The target was the large ribosomal subunit protein bL12 C-terminal domain-containing protein.

Target sequence: MEGEYFALVCDGVPILVVLTDTGPNLLEAVKVVSRHTGLSLWHSKLLLGDLPATLLDDVTGDRAERLITDLRTVGAAAEIRYR

Starting minibinder sequence: SELVVEVPVDDAVLLLDEAIDKAERELGAGPLLVTMEIVATGKTIGPGIISDPKNAEEERTRIMDSFERKLRAELEADENGTLKGSLIRITVAN

Here is the predicted structure of the unmutated complex.
Amino acid sequence: MEGEYFALVCDGVPILVVLTDTGPNLLEAVKVVSRHTGLSLWHSKLLLGDLPATLLDDVTGDRAERLITDLRTVGAAAEIRYR
Amino acid sequence: SELVVEVPVDDAVLLLDEAIDKAERELGAGPLLVTMEIVATGKTIGPGIISDPKNAEEERTRIMDSFERKLRAELEADENGTLKGSLIRITVAN
């Protein structure tokens, strides 16, 4: 299912961003998550205490890539998943 | 007895949680009184009280949510930008 046609059909498929590793700097990862999700810092920290954690649901690829990029700069790891 | 730290405003909420954890380890049994002070203005947030070990997680969540909301409101009301460079003095005492 990896052909060019499949890629075009999947443009409308909901995208998830899932955090798999908070990395060595939890405080900075929590700040990144809070900024991108709108959750409070405290609730973002609670969310990151239960991995894997869905950070964004039904978002654009651009928004997903920005979050993943910011997480990588602080040593965290997240991935895109499709529902 | 008490634990006092001064931290940058941007880190205050998450370091409040760590300060409470540290105070629980270092100050022994008993209720903890939690306060933040905005050093630039002298304005205080709190006190919050953690009094019951069986309900400490709920009490901590309530304090964390309340203090974060109030600090954010102070930052949003800061027309002159005075608070950007401020330190926050966190005190946890018993």

Every structure and binding outcome described here came from computational prediction, and none was measured.

## Candidate 1: L14D

L14D was predicted to bind far worse than the starting design, the first incumbent. The binder's Leu14, on helix 1, had rested against target residues Leu27, Val30, Leu41 and Lys45, whereas the candidate could not be placed reliably on the target. Burying a carboxylate among hydrocarbon groups costs it its water, a penalty that the nearby lysine probably could not repay.

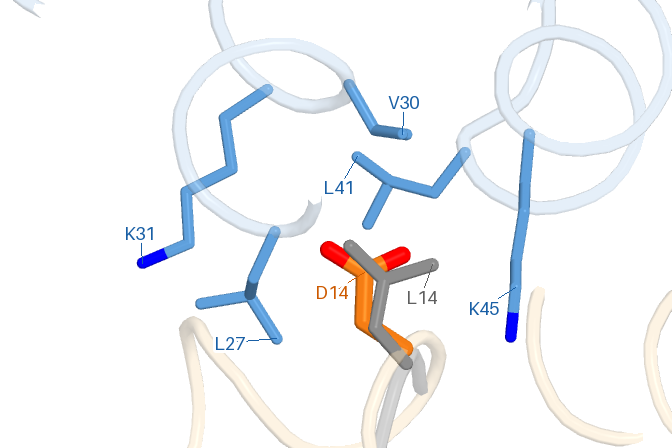
L14D, overlaid on the incumbent's pose, with the old side chain gray, the new one orange and target Leu27, Val30, Lys31, Leu41 and Lys45 blue. These views use one predicted model apiece and draw its polar contacts as dashes; the text follows the consensus of the predictions, so the two can differ.

## Candidate 2: D11E

Predicted binding was weaker with D11E. On binder helix 1, Asp11 had formed a salt bridge with the target's Lys31 while lying near the like charge of its Glu28. Glutamate kept the charge and added a methylene, yet gave no dependable pose. Reach and shape may therefore have mattered here as well as charge.

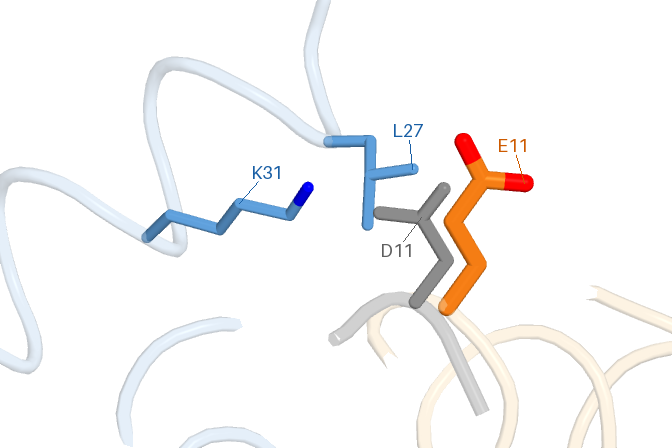
D11E beside target Leu27 and Lys31.

## Candidate 3: E68K

The E68K candidate scored far below the incumbent. From binder helix 2, Glu68 had lain against target Ser40 and Leu41 and hydrogen-bonded to the backbone of Leu41 and Trp42. Backbone NH groups near the start of a helix often lack partners, and a carboxylate suits them well. Lysine cannot accept those bonds, which may explain why no convincing complex emerged.

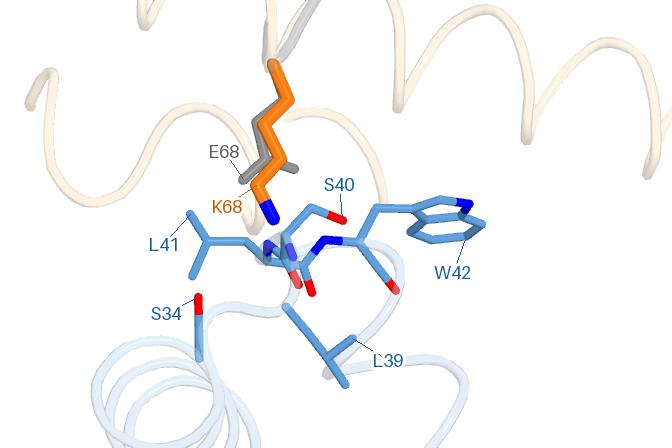
E68K, overlaid on the incumbent's pose, with target Ser34, Leu39, Ser40, Leu41 and Trp42.

## Candidate 4: E68M

E68M was predicted to bind much worse, and its placement was uncertain. Methionine approximates the length of the binder's Glu68 and could in principle cover target Ser40 and Leu41, but it is a poor hydrogen-bond acceptor. The result suggested that lysine's positive charge had not been the only problem, and that the bonds to the target backbone mattered.

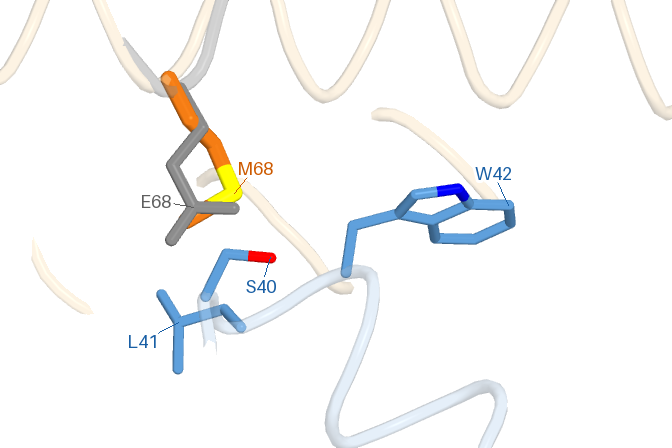
E68M, overlaid on the incumbent's pose, with target Ser40, Leu41 and Trp42.

## Candidate 5: L14F+D65Q

Together, L14F+D65Q weakened predicted binding. Phenylalanine put a larger, rigid ring where the binder's Leu14 had fitted among target Leu27, Val30, Leu41 and Lys45. On binder helix 2, glutamine removed the charge of Asp65, which had hydrogen-bonded to target His43. Crowding or a poorer polar contact could each have contributed, but the pose was unreliable and neither change was tested alone.

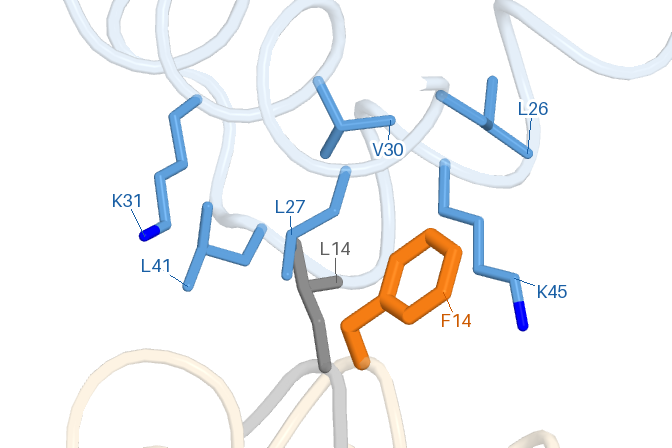
L14F amid target Leu26, Leu27, Val30, Lys31, Leu41 and Lys45.

## Candidate 6: E68V

With E68V, predicted binding was far weaker, and no trustworthy arrangement was found. Valine is short, branched and nonpolar, with no means of reproducing the bonds from the binder's Glu68 to the backbone of target Leu41 and Trp42. Lysine, methionine and valine differ widely, so their shared lack of a good acceptor was the simplest explanation for all three results.

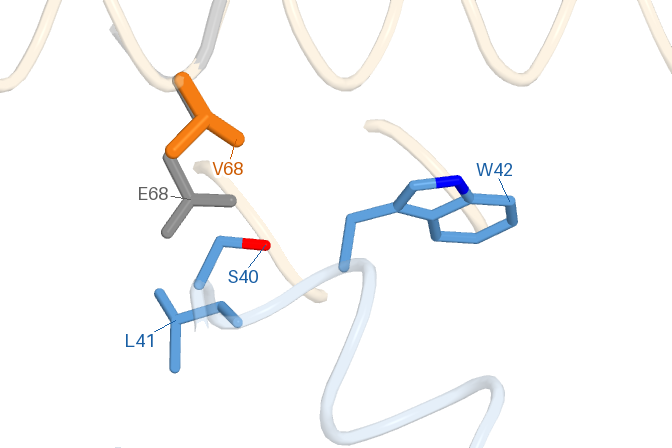
E68V, overlaid on the incumbent's pose, with target Ser40, Leu41 and Trp42.

## Candidate 7: D11K+L14H

D11K+L14H scored well below the incumbent, a large drop. Lysine at binder position 11 might have complemented target Glu28, but it replaced the salt-bridge partner of target Lys31 with a like charge. Histidine at binder position 14 brought a polar ring to the hydrophobic patch that leucine had covered. The model gave no firm pose, and the loss could not be divided between the changes.

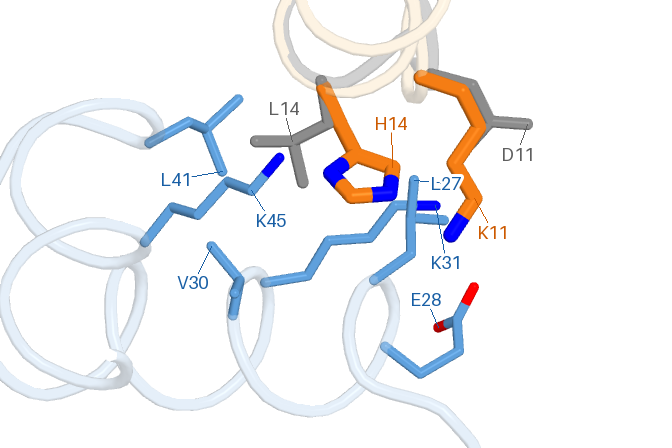
D11K+L14H, overlaid on the incumbent's pose, with target Leu27, Glu28, Val30, Lys31, Leu41 and Lys45.

## Candidate 8: D11P

The D11P candidate was predicted to bind worse and lacked a well-defined position on the target. Proline removed the charge through which the binder's Asp11 had paired with target Lys31, and it also constrained the backbone of helix 1. Taken with the glutamate result, this suggested a preference for a short acidic side chain, despite the neighboring target Glu28.

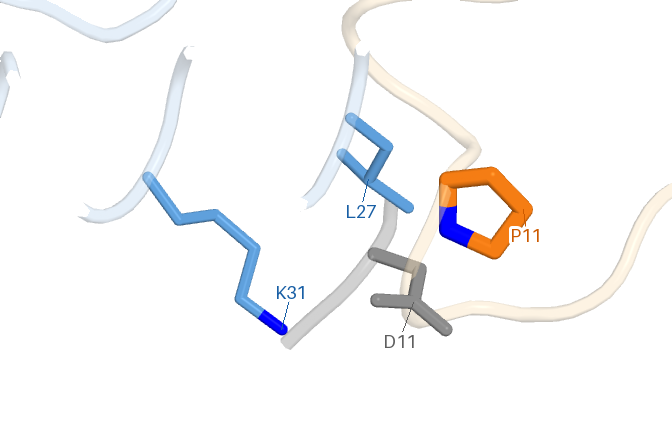
D11P beside target Leu27 and Lys31.

## Candidate 9: L15F

L15F lowered predicted binding. Leu15, on binder helix 1, had only grazed the target's Leu27. A larger hydrophobic group can sometimes close such a gap, but phenylalanine left the docking uncertain. Its flat ring may have fitted poorly, although so light an original contact offered little evidence of the cause.

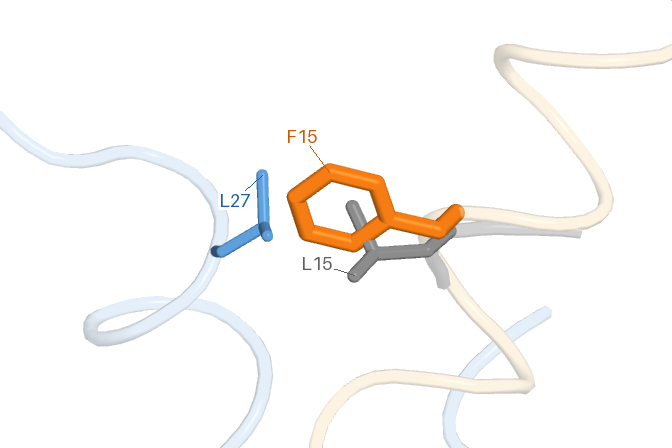
L15F beside target Leu27.

## Candidate 10: N55R

N55R was predicted to bind better and became the incumbent. Neither asparagine nor arginine at this binder loop position made a lasting contact with the target. Elsewhere, binder Asp11 came to rest against target Leu27, while binder Thr61 lost its hydrogen bond to target Trp42. The added positive charge may have acted indirectly, but the contacts did not explain the gain.

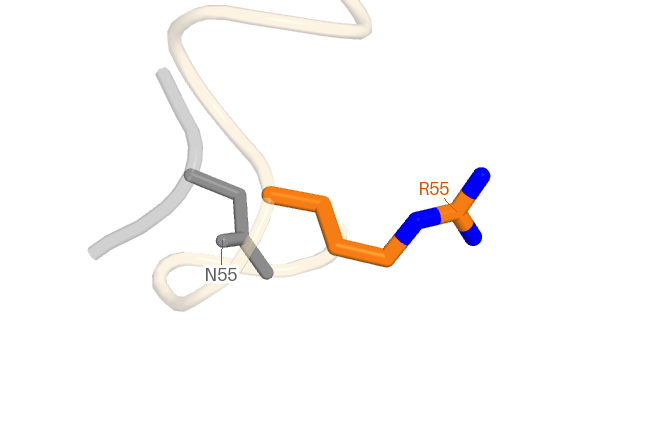
N55R, with no target residue near enough to be drawn.

## Candidate 11: T61D

Adding T61D gave stronger predicted binding, and the change was carried forward with N55R. In the incumbent, Thr61 on binder helix 2 had merely brushed target Trp42, whereas aspartate formed a hydrogen bond to it. The indole NH of tryptophan is a donor, and a short carboxylate probably offered it a well-placed acceptor.

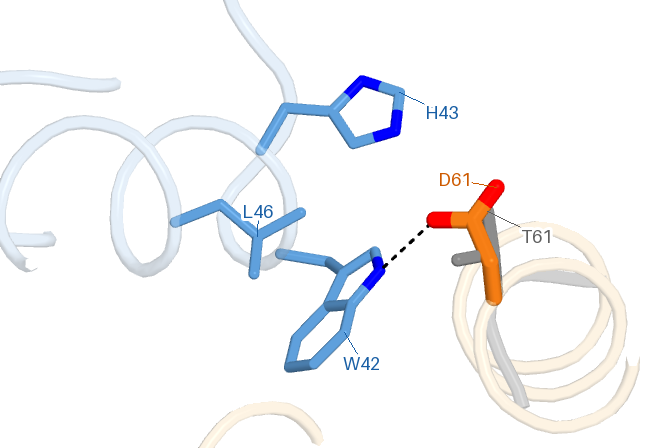
T61D with target Trp42, His43 and Leu46.

## Candidate 12: T44I

The T44I candidate scored about level with the incumbent and was not kept. Position 44 lay on strand 3 of the binder, where neither residue consistently touched the target. Threonine and isoleucine are both beta-branched and suit strands, so the exchange probably disturbed little.

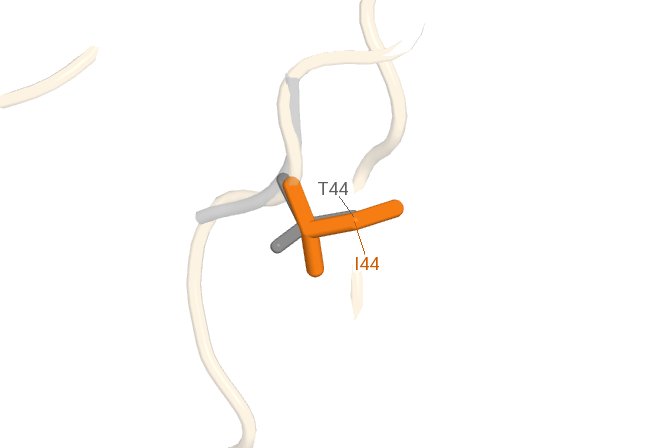
T44I, with no target residue within drawing range.

## Candidate 13: K70S

Predicted binding was essentially unchanged by K70S, so the incumbent stood. Although Lys70 belonged to binder helix 2, which carried several interface residues, neither it nor serine engaged the target. Losing a long, charged side chain there appeared to matter little for recognition.

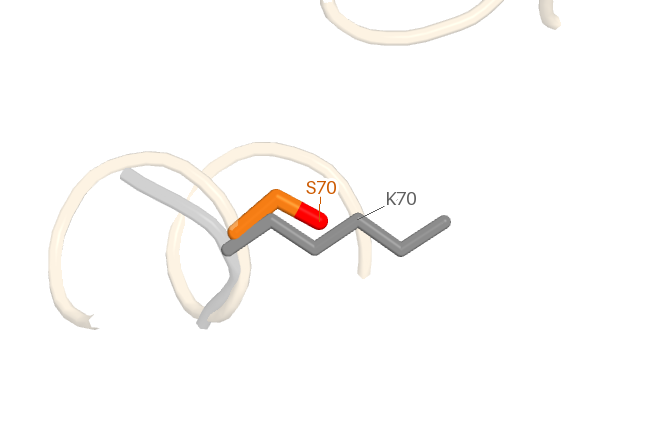
K70S, with no target residue close enough to show.

## Candidate 14: E18K

E18K was predicted to bind worse than the incumbent. By this stage Glu18, on binder helix 1, formed a salt bridge with target Lys45, and the replacement lysine made no persistent contact. The reversal exchanged an attraction for a likely repulsion, consistent with a preference for acidic groups around that target lysine.

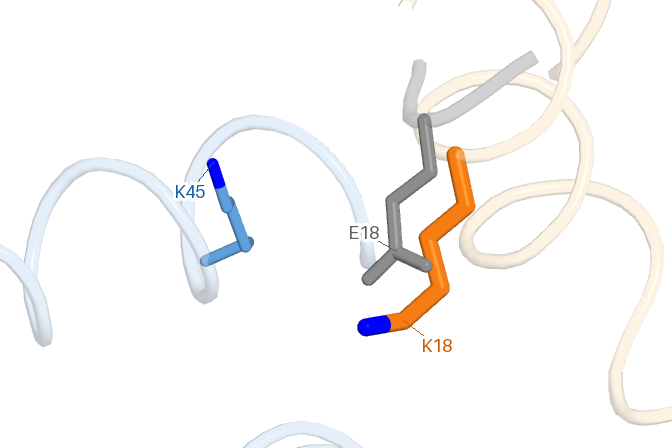
E18K near target Lys45.

## Candidate 15: G85N

G85N made no appreciable difference to predicted binding and was set aside. Neither glycine nor asparagine in this binder loop held a contact with the target. The salt bridge from binder Glu18 to target Lys45 nevertheless disappeared. That bridge thus seemed dispensable, and the cost of E18K may have owed something to the positive charge it introduced.

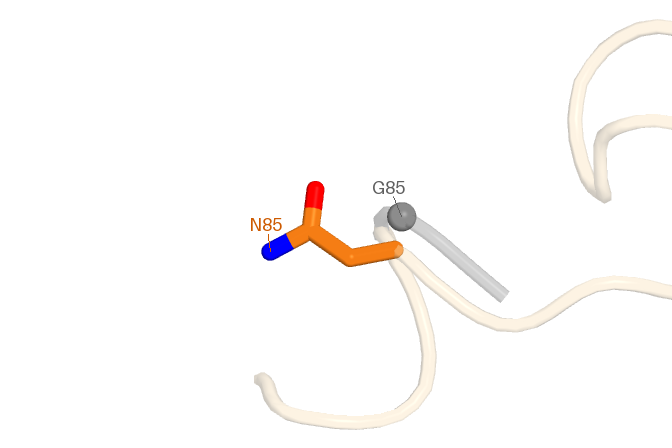
G85N, with no target residue in the vicinity to draw.

## Candidate 16: D61E

The D61E candidate scored below the incumbent. The binder's Asp61 had hydrogen-bonded to target Trp42, while the longer glutamate leaned against Trp42 and His43 and bonded to His43 instead. Binder Asp17 picked up a hydrogen bond to Trp42, but binder Asp65 lost its bond to His43, and binder Glu68 lost its bond to the Trp42 backbone. The extra methylene apparently rearranged a polar network at a cost that the new contacts did not offset.

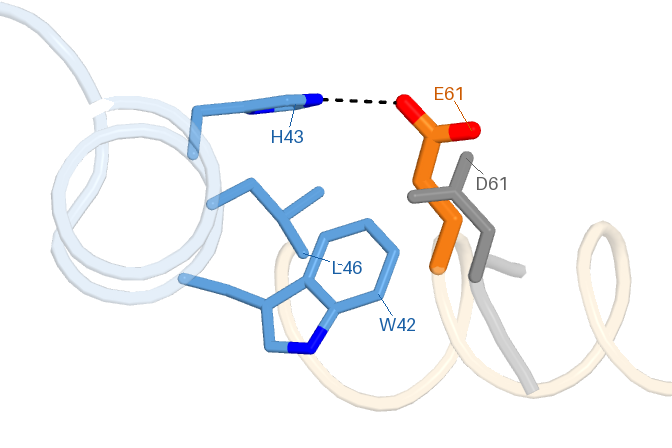
D61E with target Trp42, His43 and Leu46.

## Candidate 17: L15N

Predicted binding was much weaker with L15N. In the incumbent, the binder's Leu15 sat against target Leu27, and the smaller, polar asparagine gave up that contact. Binder Asp11 also moved away from the like charge of target Glu28, without rescuing the candidate. Since phenylalanine had fared worse than leucine too, the position seemed to call for both hydrophobicity and a suitable shape.

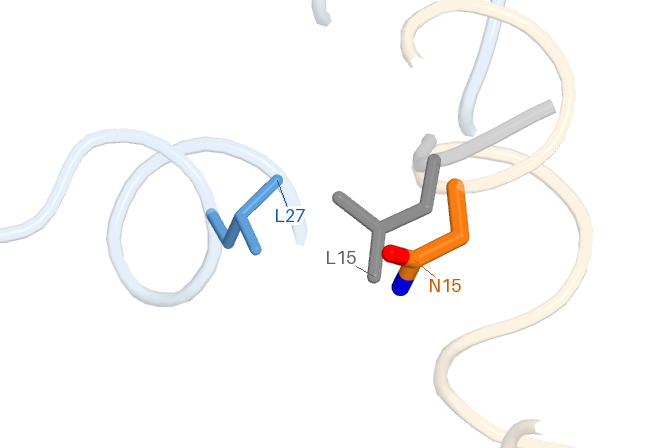
L15N near target Leu27.

## Candidate 18: M64A

M64A was predicted to bind less well. Met64, on binder helix 2, had lain against target Trp42. Alanine still touched that residue, and binder Leu14 gained a contact with target Lys31. A methyl group, however, covers much less of an indole ring than a flexible thioether chain can, so the loss probably reflected thinner packing.

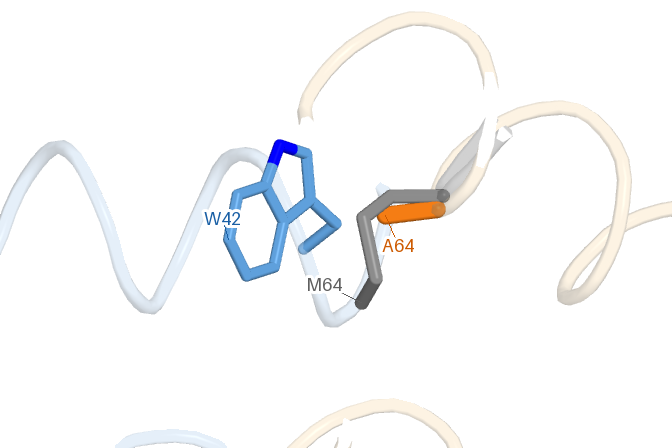
M64A beside target Trp42.

## Candidate 19: F67H+I88V

F67H+I88V scored above the incumbent and replaced it. Binder positions 67, on helix 2, and 88, on strand 5, had no sustained target contact before or after. On helix 1, however, binder Leu14 gained packing against target Lys31, as did binder Asp17 against target Lys45. The smaller side chains may have let the binder settle differently, but neither change could be credited alone, and the Lys31 contact had also appeared in the lower-scoring M64A.

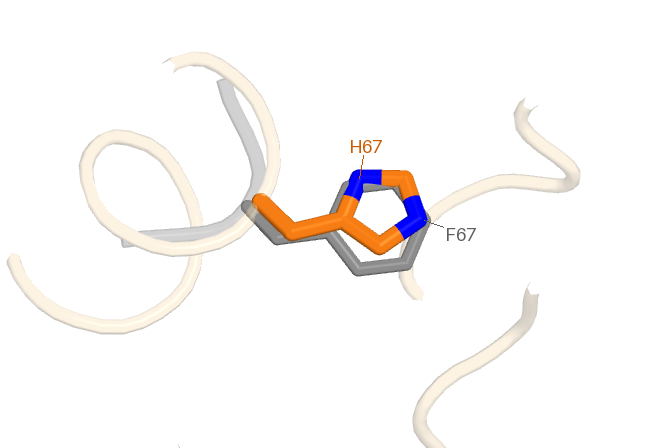
F67H, with no target residue near enough to appear.

## The resulting design

The best design carried N55R+T61D+F67H+I88V. It was predicted to bind far better than the starting design, and its interface was modelled with confidence.

Final sequence: SELVVEVPVDDAVLLLDEAIDKAERELGAGPLLVTMEIVATGKTIGPGIISDPKRAEEERDRIMDSHERKLRAELEADENGTLKGSLVRITVAN

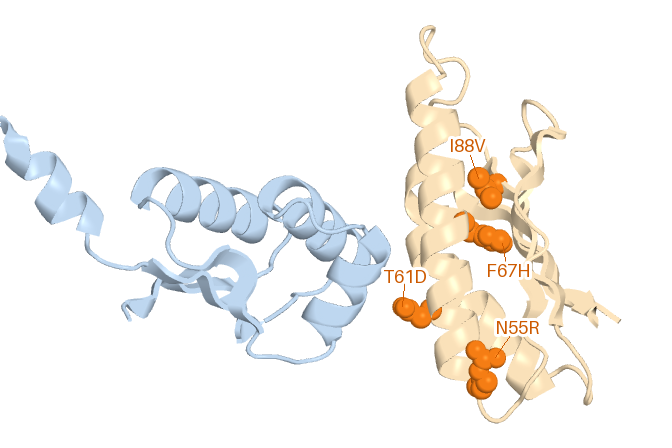
The whole final complex, with the target pale blue, the binder pale orange and side chains that differ from the start as orange spheres.

## What the predictions favored

On binder helix 1, the predictions favored aliphatic side chains flanked by acids. Leu14 covered target Leu27, Val30, Lys31, Leu41 and Lys45, with a backbone hydrogen bond to Lys45. Beside it, binder Leu15 met target Leu27, and the untested binder Val13 met target Leu41. Among the binder's acids, Asp11 paired with target Lys31, and Asp17 and Glu18 with target Lys45.

On binder helix 2, they favored well-placed acceptors around a substantial nonpolar side chain. Glu68 bonded to the backbone of target Leu41 and Trp42, Asp61 to Trp42, and Asp65 to His43, while Met64 covered Trp42. Changes away from the interface sometimes helped, though their contacts gave little guidance as to which would.

The predictions argued against replacing the binder's Glu68 with a basic or nonpolar residue, putting a charge at position 14, or making position 15 polar or aromatic. They also disfavored proline at binder position 11, lysine at 18 and alanine at 64. Even with the charge preserved, length mattered: at binder positions 11 and 61, aspartate was predicted to bind better than glutamate.